The starting design is a 94-residue minibinder that lays two helices and their connecting loop against its target, a lipocalin/cytosolic fatty-acid binding domain-containing protein from Laurasiatheria.

Target sequence: MALLLLSLGLSLVSTQELNPQAIVRKNYDMAKVSGVWYSVSMASDDMKRIEKDGDLRVFIQNIESLEDGSLKFNFQFMVLGECVKVAVVCEKTDRNGECTVNYEGDNRVLLSETDYKLYITFHLRNMRNGTETNVLALYGRVPDLSPSFLERFEKVCRKYGLGPQNILSLSDQNDCCKYKK

Starting binder sequence: MSFEELLREFERLYREFLRINRGSTLDNEDLLQAFTAAHRFDGVARELREYLEEAERSGGEEFSEEEYERYMRELRENIREMKRALREYKRAHQ

Backbone model:
């Protein structure tokens, strides 16, 4: 009886929290954004684009930093019960942390902030048929980021005029990512 | 084509796309164009189905022929885009 209760006191893994002093907002090292990422949250001024069956509702698998400074985004999404893997090359511009890609319209993608080790936030400006749509994406190195990262994401969203009604959680809704091997 | 006929055509084209792609990462421009047209078709078809269900629940009072034709035009456009993109892919790989 007593031995079982004592064995439960061992904490194996500390929860990782947002470190405000680790946040980078400019002069990004693009090689450090490479690797495995998980889609944690999205926000938009056009919720139909990021809700179920939205054309911008994508689930990141990984980012590759290319030799020319461009980023290759590997993502998945489900159509008619099938997971489809997609890769797009986002071509760097003269602005550090910015790239462009043609996917469901013309996109200007800007790295908004990151700590490289735990989270990254991207801003997507999509132009389609003369209509501008803004999307913010929060990616994590793990699927379940602590609440401090979500609170930070809400702050970033407010800078773009996006409130809680514009924000979705994605961390538990990507069936395609279950089988990432 | 009727809505049901467009849905059958879409299913045929999408199955063709899946056979060509075979679960590989989609990085070819023509296949990406076919897929994005398919994804847009599926979204519009779901919206139209919801619209028709709401119109039926209202006994036809909320039905608009103009709105129905807007949906149908978009569905037809995406079918054309799927066909063109798949044809271009096959031409370049034959």
């Amino acid at each position: 009886m007593a031995l079982l209760l004592l064995s439960l006191g061992l904490s194996l893994v500390s929860t990782q929290e947002l470190n405000p002093q680790a946040i980078v907002r400019k002069n990004y090292d693009m090689a450090k954004v490479s690797g495995v990422w998980y889609s944690v949250s999205m926000a938009s001024d056009d919720m139909k684009r990021i809700e179920k069956d939205g054309d911008l509702r994508v689930f990141i698998q990984n980012i590759e930093s290319l030799e020319d400074g461009s980023l290759k985004f590997n993502f998945q999404f489900m159509v008619l019960g099938e997971c489809v893997k997609v890769a797009v090359v986002c071509e760097k511009t003269d602005r550090n942390g910015e790239c462009t890609v043609n996917y469901e319209g013309d996109n200007r993608v800007l790295l908004s902030e990151t700590d490289y080790k735990l989270y990254i936030t991207f801003h997507l400006r999509n132009m389609r048929n003369g209509t501008e749509t803004n999307v913010l994406a929060l990616y994590g190195r793990v699927p379940d980021l602590s609440p401090s990262f979500l609170e930070r994401f809400e702050k970033v969203c407010r800078k773009y005029g996006l409130g809680p009604q514009n924000i979705l959680s994605l961390s538990d809704q990507n069936d395609c990512c279950k089988y990432k091997k | 084509m009727s809505f049901e006929e467009l849905l059958r055509e879409f299913e045929r084209l999408y199955r063709e796309f899946l056979r060509i792609n075979r679960g590989s990462t989609l990085d070819n421009e023509d296949l990406l164009q076919a897929f994005t047209a398919a994804h847009r078709f599926d979204g519009v078809a779901r919206e139209l189905r919801e619209y028709l269900e709401e119109a039926e629940r209202s006994g036809g009072e909320e039905f608009s022929e103009e709105e129905y034709e807007r949906y149908m035009r978009e569905l037809r456009e995406n079918i054309r885009e799927m066909k063109r993109a798949l044809r271009e892919y096959k031409r370049a790989h034959q």

The binder's first helix lies across target Val79, Leu80, Glu82 and Val84, and its loop runs beside the target strand from Lys85 to Ala87. Its second helix reaches from target Tyr103 and Glu104, past Phe77, to the loop carrying Asp53 and Asp55. Every structure and every effect on binding here is computed rather than measured. Each variant is made from the best design so far, the incumbent, and compared with it.

Q: Binder Phe35, in the second helix, rests against target Phe77, Val79 and Val84. Is it true that Phe35→Glu would leave binding unaffected?

A: No, predicted binding drops sharply, and the starting design remains the incumbent. The variant cannot be placed reliably on the target, so its contacts are unknown. A likely cause is the cost of stripping water from a carboxylate to hold it against a hydrophobic patch.

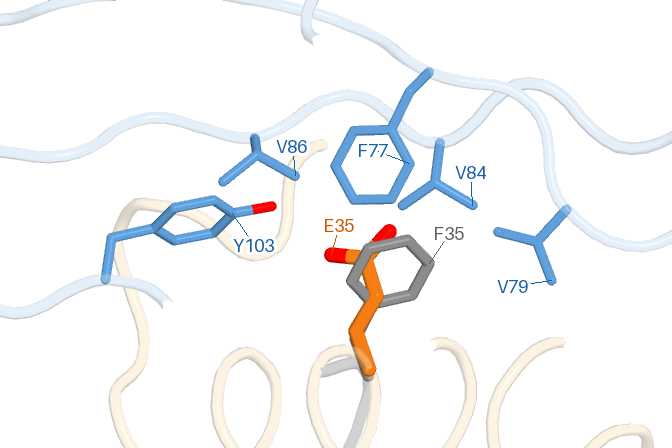
Phe35→Glu, overlaid on the earlier design's pose, with the old side chain gray, the new one orange, and target Phe77, Val79, Val84, Val86 and Tyr103 blue. The close-ups each come from a single predicted structure, whose polar contacts are dashed; some don't hold up in repeat predictions, and the text doesn't count them.

Q: Further along that helix, binder Asp42 touches target Val79 and Leu80. Plainly, does Asp42→Gln help or harm binding?

A: It helps in the prediction, and this variant becomes the incumbent. Gln42 still touches Val79 and adds hydrogen bonds to target Asp53 and the backbone of Leu80. The longer, neutral amide probably suits this spot because it can donate hydrogen bonds and brings no negative charge toward Asp53.

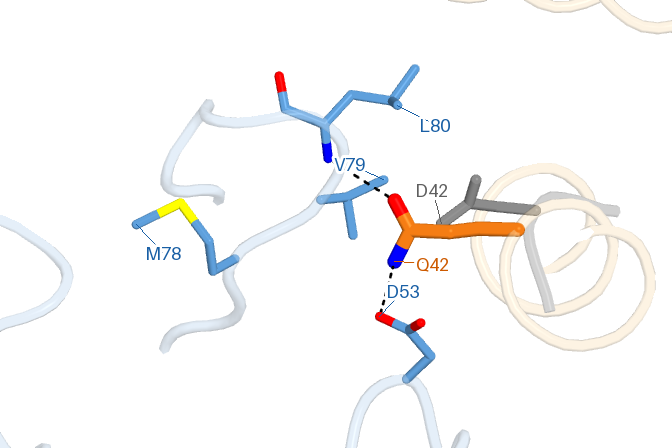
Asp42→Gln beside target Asp53, Met78, Val79 and Leu80.

Q: In the binder's loop, Thr25 lies against target Lys85, Val86 and Ala87. Can I order Thr25→Gly without worrying about losing binding?

A: No, binding is expected to fall steeply, so threonine stays. No dependable bound arrangement emerges. Glycine removes the side chain and frees the backbone, which may both cost packing and loosen the loop where it meets the target strand.

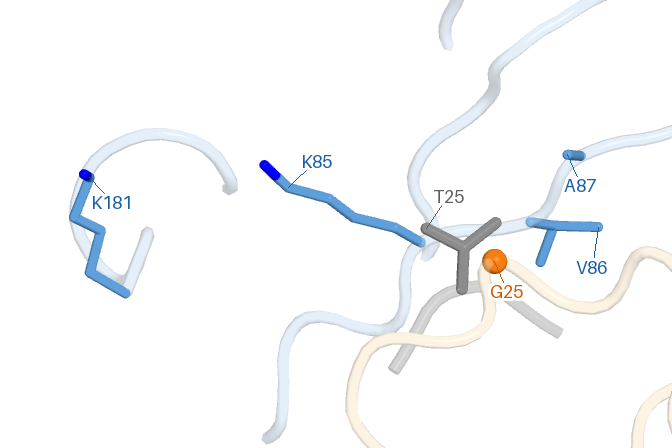
Thr25→Gly with target Lys85, Val86, Ala87 and Lys181.

Q: Binder Gln42 hydrogen-bonds to target Asp53 and the Leu80 backbone. Would Gln42→Glu leave binding as it is?

A: No, modelled binding drops, and glutamine is kept. Glu42 touches Leu80 but makes neither hydrogen bond, and its charge sits close to Asp53. Binder Phe17 and Phe35 also lose contact with target Val84 and Val86, respectively. Since glutamate and glutamine are nearly the same shape, charge repulsion is a plausible cause.

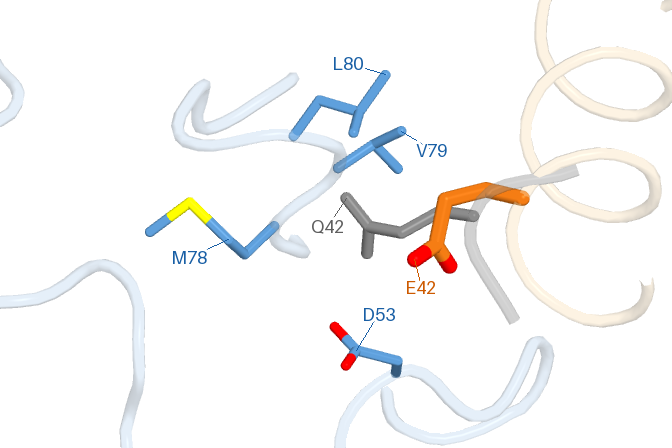
Gln42→Glu near target Asp53, Met78, Val79 and Leu80.

Q: In the incumbent, binder Phe35 contacts target Phe77, Val79, Val84 and Val86. Does Phe35→Ala help or harm?

A: It helps predicted binding greatly, and Ala35 joins Gln42 in the new incumbent. Alanine only grazes Phe77 and Val84, while binder Gln42 gains a hydrogen bond to the backbone of target Met78. Perhaps the ring is too bulky to let the helix settle. Taken with the glutamate result, this suggests a site suited to something both small and nonpolar.

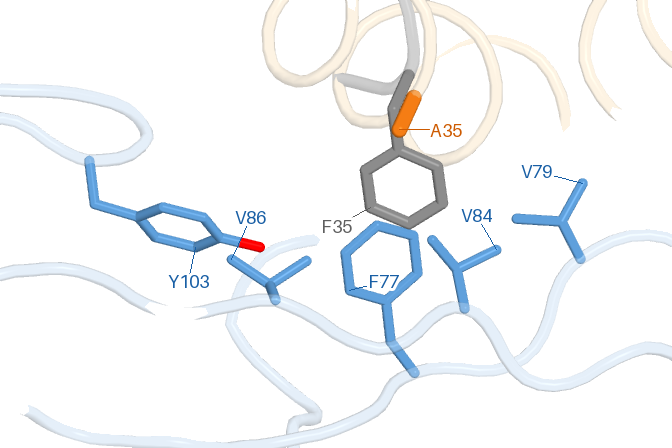
Phe35→Ala facing target Phe77, Val79, Val84, Val86 and Tyr103.

Q: Binder Gln42 now hydrogen-bonds to target Asp53 and the backbones of Met78 and Leu80. Can I order Gln42→His without risking binding?

A: No, binding is predicted to weaken, and the incumbent stands. His42 keeps a hydrogen bond to Asp53 and touches Val79 and Leu80, but both backbone bonds are gone. A rigid ring may be unable to reach all the partners that a flexible amide can.

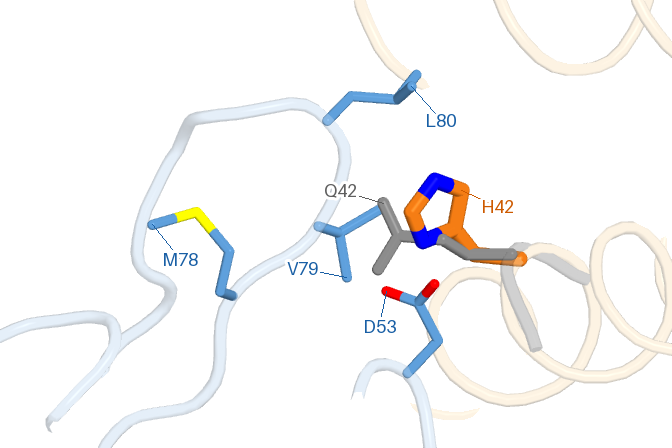
Gln42→His with target Asp53, Met78, Val79 and Leu80.

Q: Take the same glutamine, with its bonds to target Asp53, Met78 and Leu80. Is it true that Gln42→Tyr would make no difference?

A: No, computed binding falls, so Gln42 remains. Tyrosine lies against target Asp53, Val79 and Leu80 without hydrogen-bonding to them, and binder Phe10 loses its contact with Leu80. As with histidine, a stiff aromatic side chain seems an awkward fit here.

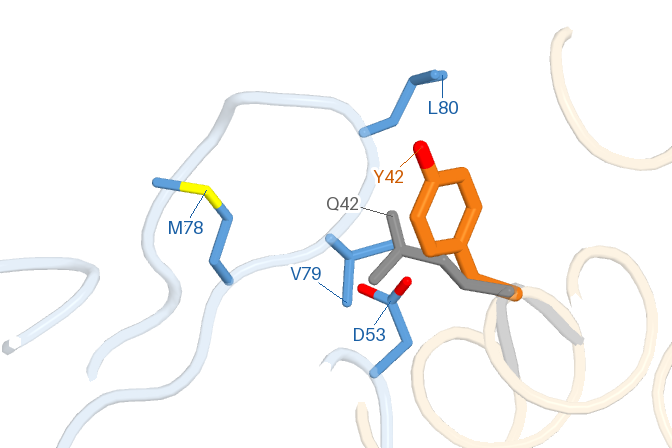
Gln42→Tyr among target Asp53, Met78, Val79 and Leu80.

Q: Binder Leu26, in the loop, touches target Val84 and Val86, while its backbone hydrogen-bonds to those of Lys85 and Ala87. Put simply, is Leu26→Val a help or a harm?

A: A help, by the prediction, and Val26 is carried forward with Ala35 and Gln42. It retains the backbone bonds and the Val86 contact but gives up Val84. The contacts alone do not explain the gain. One possibility is that valine, branched at its beta carbon, favors the extended shape needed to pair with a strand.

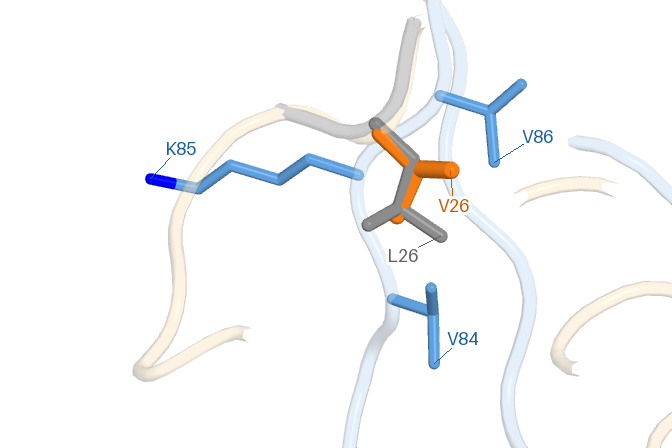
Leu26→Val alongside target Val84, Lys85 and Val86.

Q: Binder Glu50, in the second helix, has no lasting contact with the target. Can I order Glu50→Met without losing binding?

A: Yes, binding is expected to hold steady. Methionine finds no consistent partner either, so the position probably lies outside the working interface. With no clear gain, the incumbent keeps Glu50.

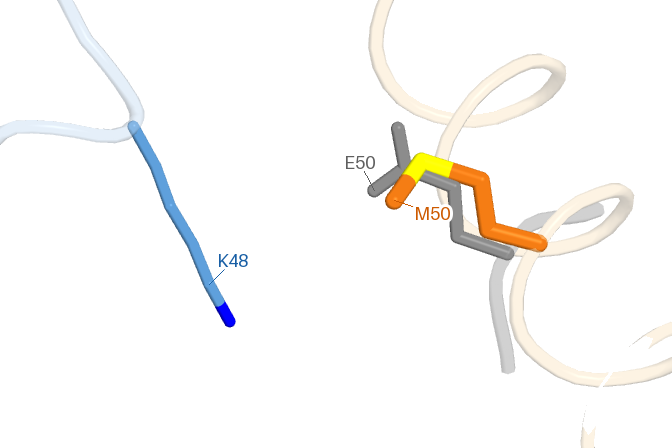
Glu50→Met shown with target Lys48.

Q: In the first helix, binder Tyr14 touches target Val79, Leu80, Glu82 and Val84 and hydrogen-bonds to the Val79 backbone. Is it true that Tyr14→Phe would leave binding unaffected?

A: Yes, predicted binding is essentially unchanged, and Tyr14 stays. Phenylalanine loses the hydrogen bond but covers the same residues, suggesting that the hydroxyl adds little to what the ring provides.

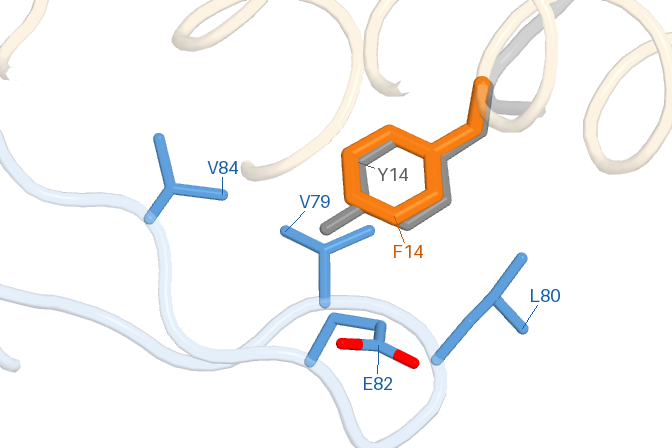
Tyr14→Phe against target Val79, Leu80, Glu82 and Val84.

Q: One helical turn along, binder Phe17 leans on target Val84. Does Phe17→Tyr help binding or hurt it?

A: It hurts modelled binding and is set aside. Tyr17 only brushes Val84, and binder Tyr14 loses its hydrogen bond to the target Val79 backbone. That bond appears dispensable in Tyr14→Phe, so the likelier cause is that the added hydroxyl shifts the ring off its hydrophobic partner.

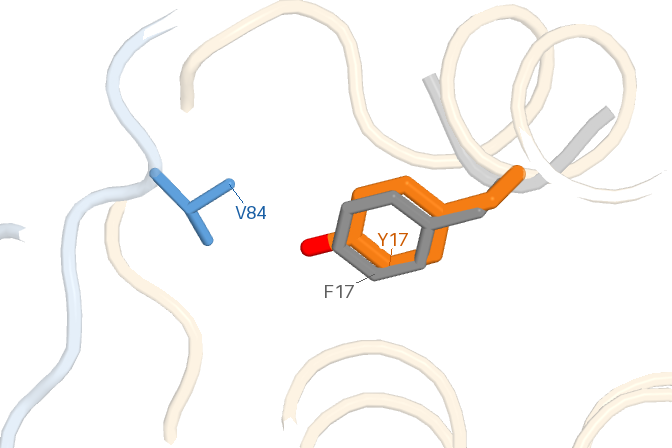
Phe17→Tyr next to target Val84.

Q: Binder Gly43, in the second helix, makes only glancing contact with target Asp53. Can I order Gly43→Tyr and expect to keep binding?

A: Yes, computed binding stays about level, and the incumbent is unchanged. Tyr43 reaches target Lys48, Arg49, Gly54 and Asp55, and binder Tyr14 and Arg46 gain hydrogen bonds to the target backbone. However, the bonds from binder Gln42 to target Asp53 and from binder Thr36 to target Glu104 disappear. The gains and losses may simply cancel.

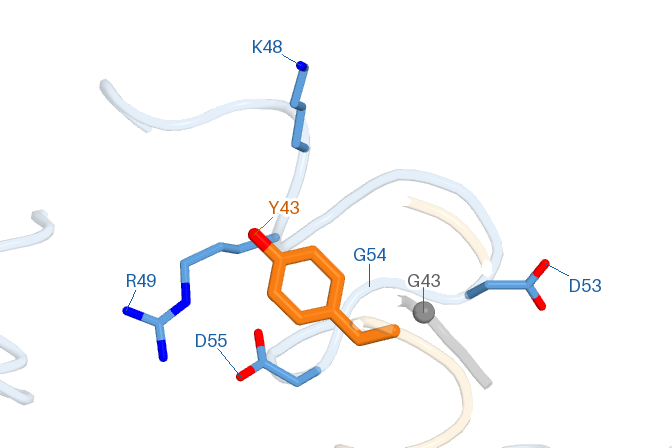
Gly43→Tyr with target Lys48, Arg49, Asp53, Gly54 and Asp55.

Q: Binder Leu32, early in the second helix, now sits against target Val86. Would binding be indifferent to Leu32→Pro?

A: No, a large loss is predicted, and leucine is retained. Pro32 has no stable contact with the target. New hydrogen bonds to the target backbone appear elsewhere, but binder Thr36 loses its bond to target Glu104, and binder Arg46 its salt bridge to target Asp53. Proline lacks a backbone amide hydrogen and may distort the helix, which would fit such distant changes.

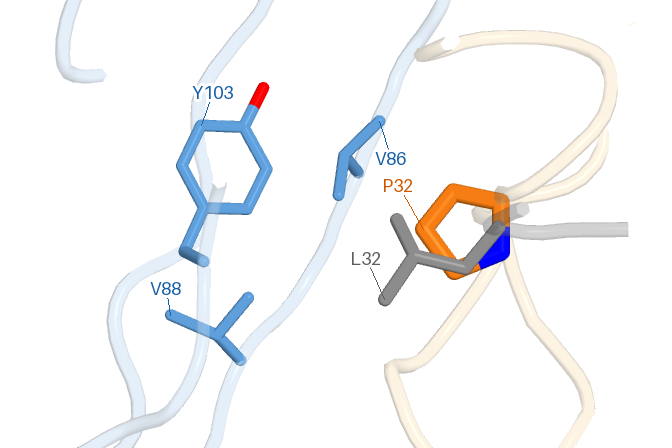
Leu32→Pro near target Val86, Val88 and Tyr103.

Q: Return to binder Phe17 and its contact with target Val84. Plainly, does Phe17→Pro help or harm?

A: It harms predicted binding, so Phe17 stays. Pro17 no longer holds on to the target, and the bond from binder Thr36 to target Glu104 is lost, although binder Glu47 now touches target Lys48. As with tyrosine, poorer packing on Val84 is a likely cause, perhaps compounded by strain in the helix.

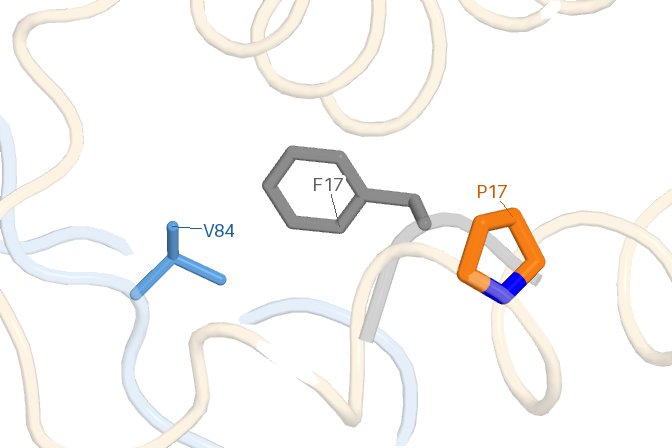
Phe17→Pro shown with target Val84.

Q: Binder Gln42 still hydrogen-bonds to target Asp53 and the Met78 and Leu80 backbones. Can I order Gln42→Arg without worrying?

A: Yes, binding is expected to hold, though Gln42 stays in the incumbent. Arg42 touches Asp53 and Leu80 with none of those hydrogen bonds, so they cannot be the only way to satisfy this site. Flexibility and a positive charge near Asp53 may compensate, although no salt bridge is seen.

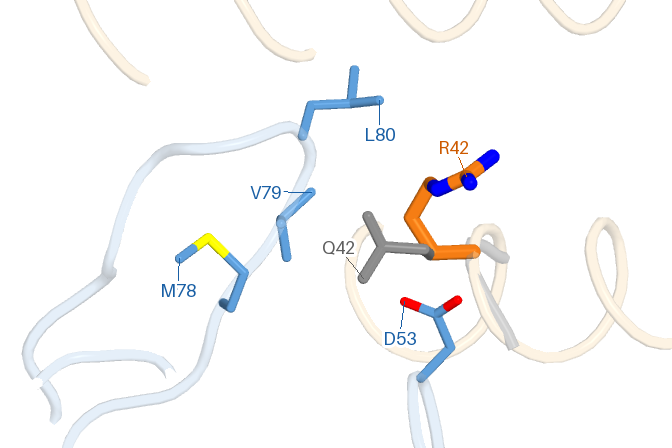
Gln42→Arg beside target Asp53, Met78, Val79 and Leu80.

Q: Binder Ala35 only just reaches target Phe77 and Val84. With Val26 now in place, is it true that Ala35→Phe would leave binding unaffected?

A: No, modelled binding drops, and alanine is kept. The ring again contacts target Phe77, Val79, Val84 and Val86, but binder Tyr14 comes off Val84, Leu32 comes off Val86, and Thr36 loses its bond to target Glu104. This supports the idea that bulk here props neighboring binder residues away from the target.

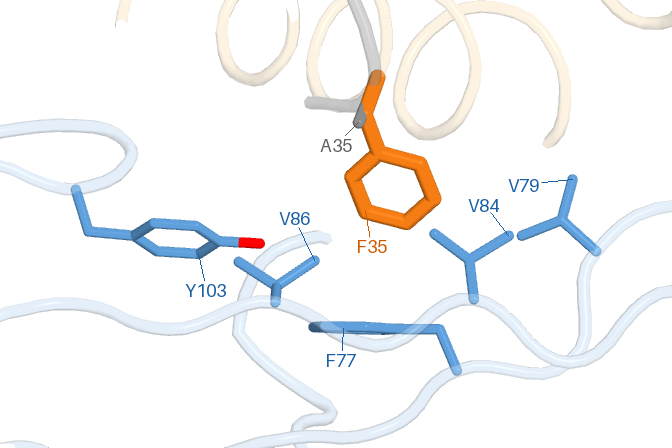
Ala35→Phe facing target Phe77, Val79, Val84, Val86 and Tyr103.

Q: Binder Thr36, in the second helix, touches target Tyr103 and hydrogen-bonds to Glu104. Does Thr36→Met help or harm?

A: Neither, really: predicted binding is about the same, and Thr36 stays. Met36 lies against both residues without the hydrogen bond, and binder Arg40 gains packing against Glu104. Packing can apparently stand in for this polar contact.

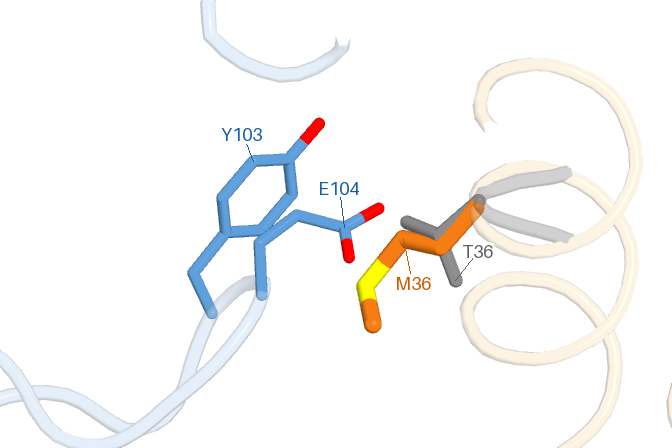
Thr36→Met with target Tyr103 and Glu104.

The best design overall is the incumbent carrying Leu26→Val/Phe35→Ala/Asp42→Gln. It is predicted to bind far better than the starting design, with a confidently modelled interface.

Final binder sequence: MSFEELLREFERLYREFLRINRGSTVDNEDLLQAATAAHRFQGVARELREYLEEAERSGGEEFSEEEYERYMRELRENIREMKRALREYKRAHQ

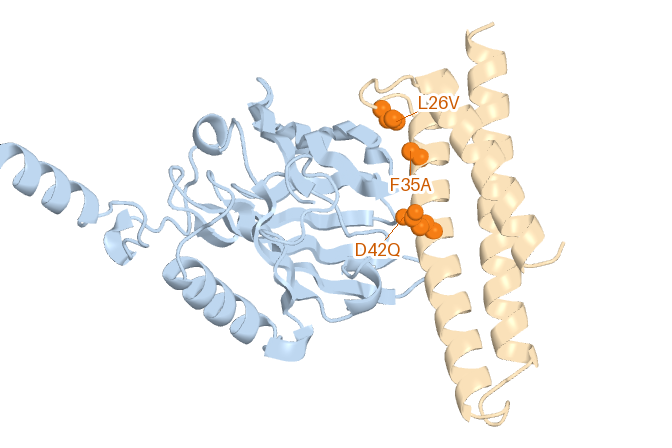
The final complex, with the target pale blue, the binder pale orange, and the side chains from Leu26→Val/Phe35→Ala/Asp42→Gln as orange spheres.

What, then, does this target want from a binder? The predictions favor nonpolar cover for target Val79, Leu80, Val84 and Val86, supplied by binder Phe10, either tyrosine or phenylalanine at 14, phenylalanine at 17 and leucine at 32. In the binder's loop they favor the beta-branched Thr25 and Val26, with the backbone of Val26 paired to target Lys85 and Ala87. At binder position 35 they favor small, nonpolar alanine, even though a ring touches more of the target.

Toward the target's acidic residues, the favored design turns polar. Binder Gln42 links target Asp53 to the Met78 and Leu80 backbones, with arginine a comparable alternative, and position 36 accepts threonine or methionine beside target Glu104. Binder His39, Arg40 and Arg46 meet target Asp55, Glu104 and Asp53, respectively, though no variant tests them directly.

The predictions disfavor negative charge at binder positions 35 and 42, the aromatic rings tried at either, glycine at 25, an added hydroxyl at 17, and proline at helical positions 17 and 32.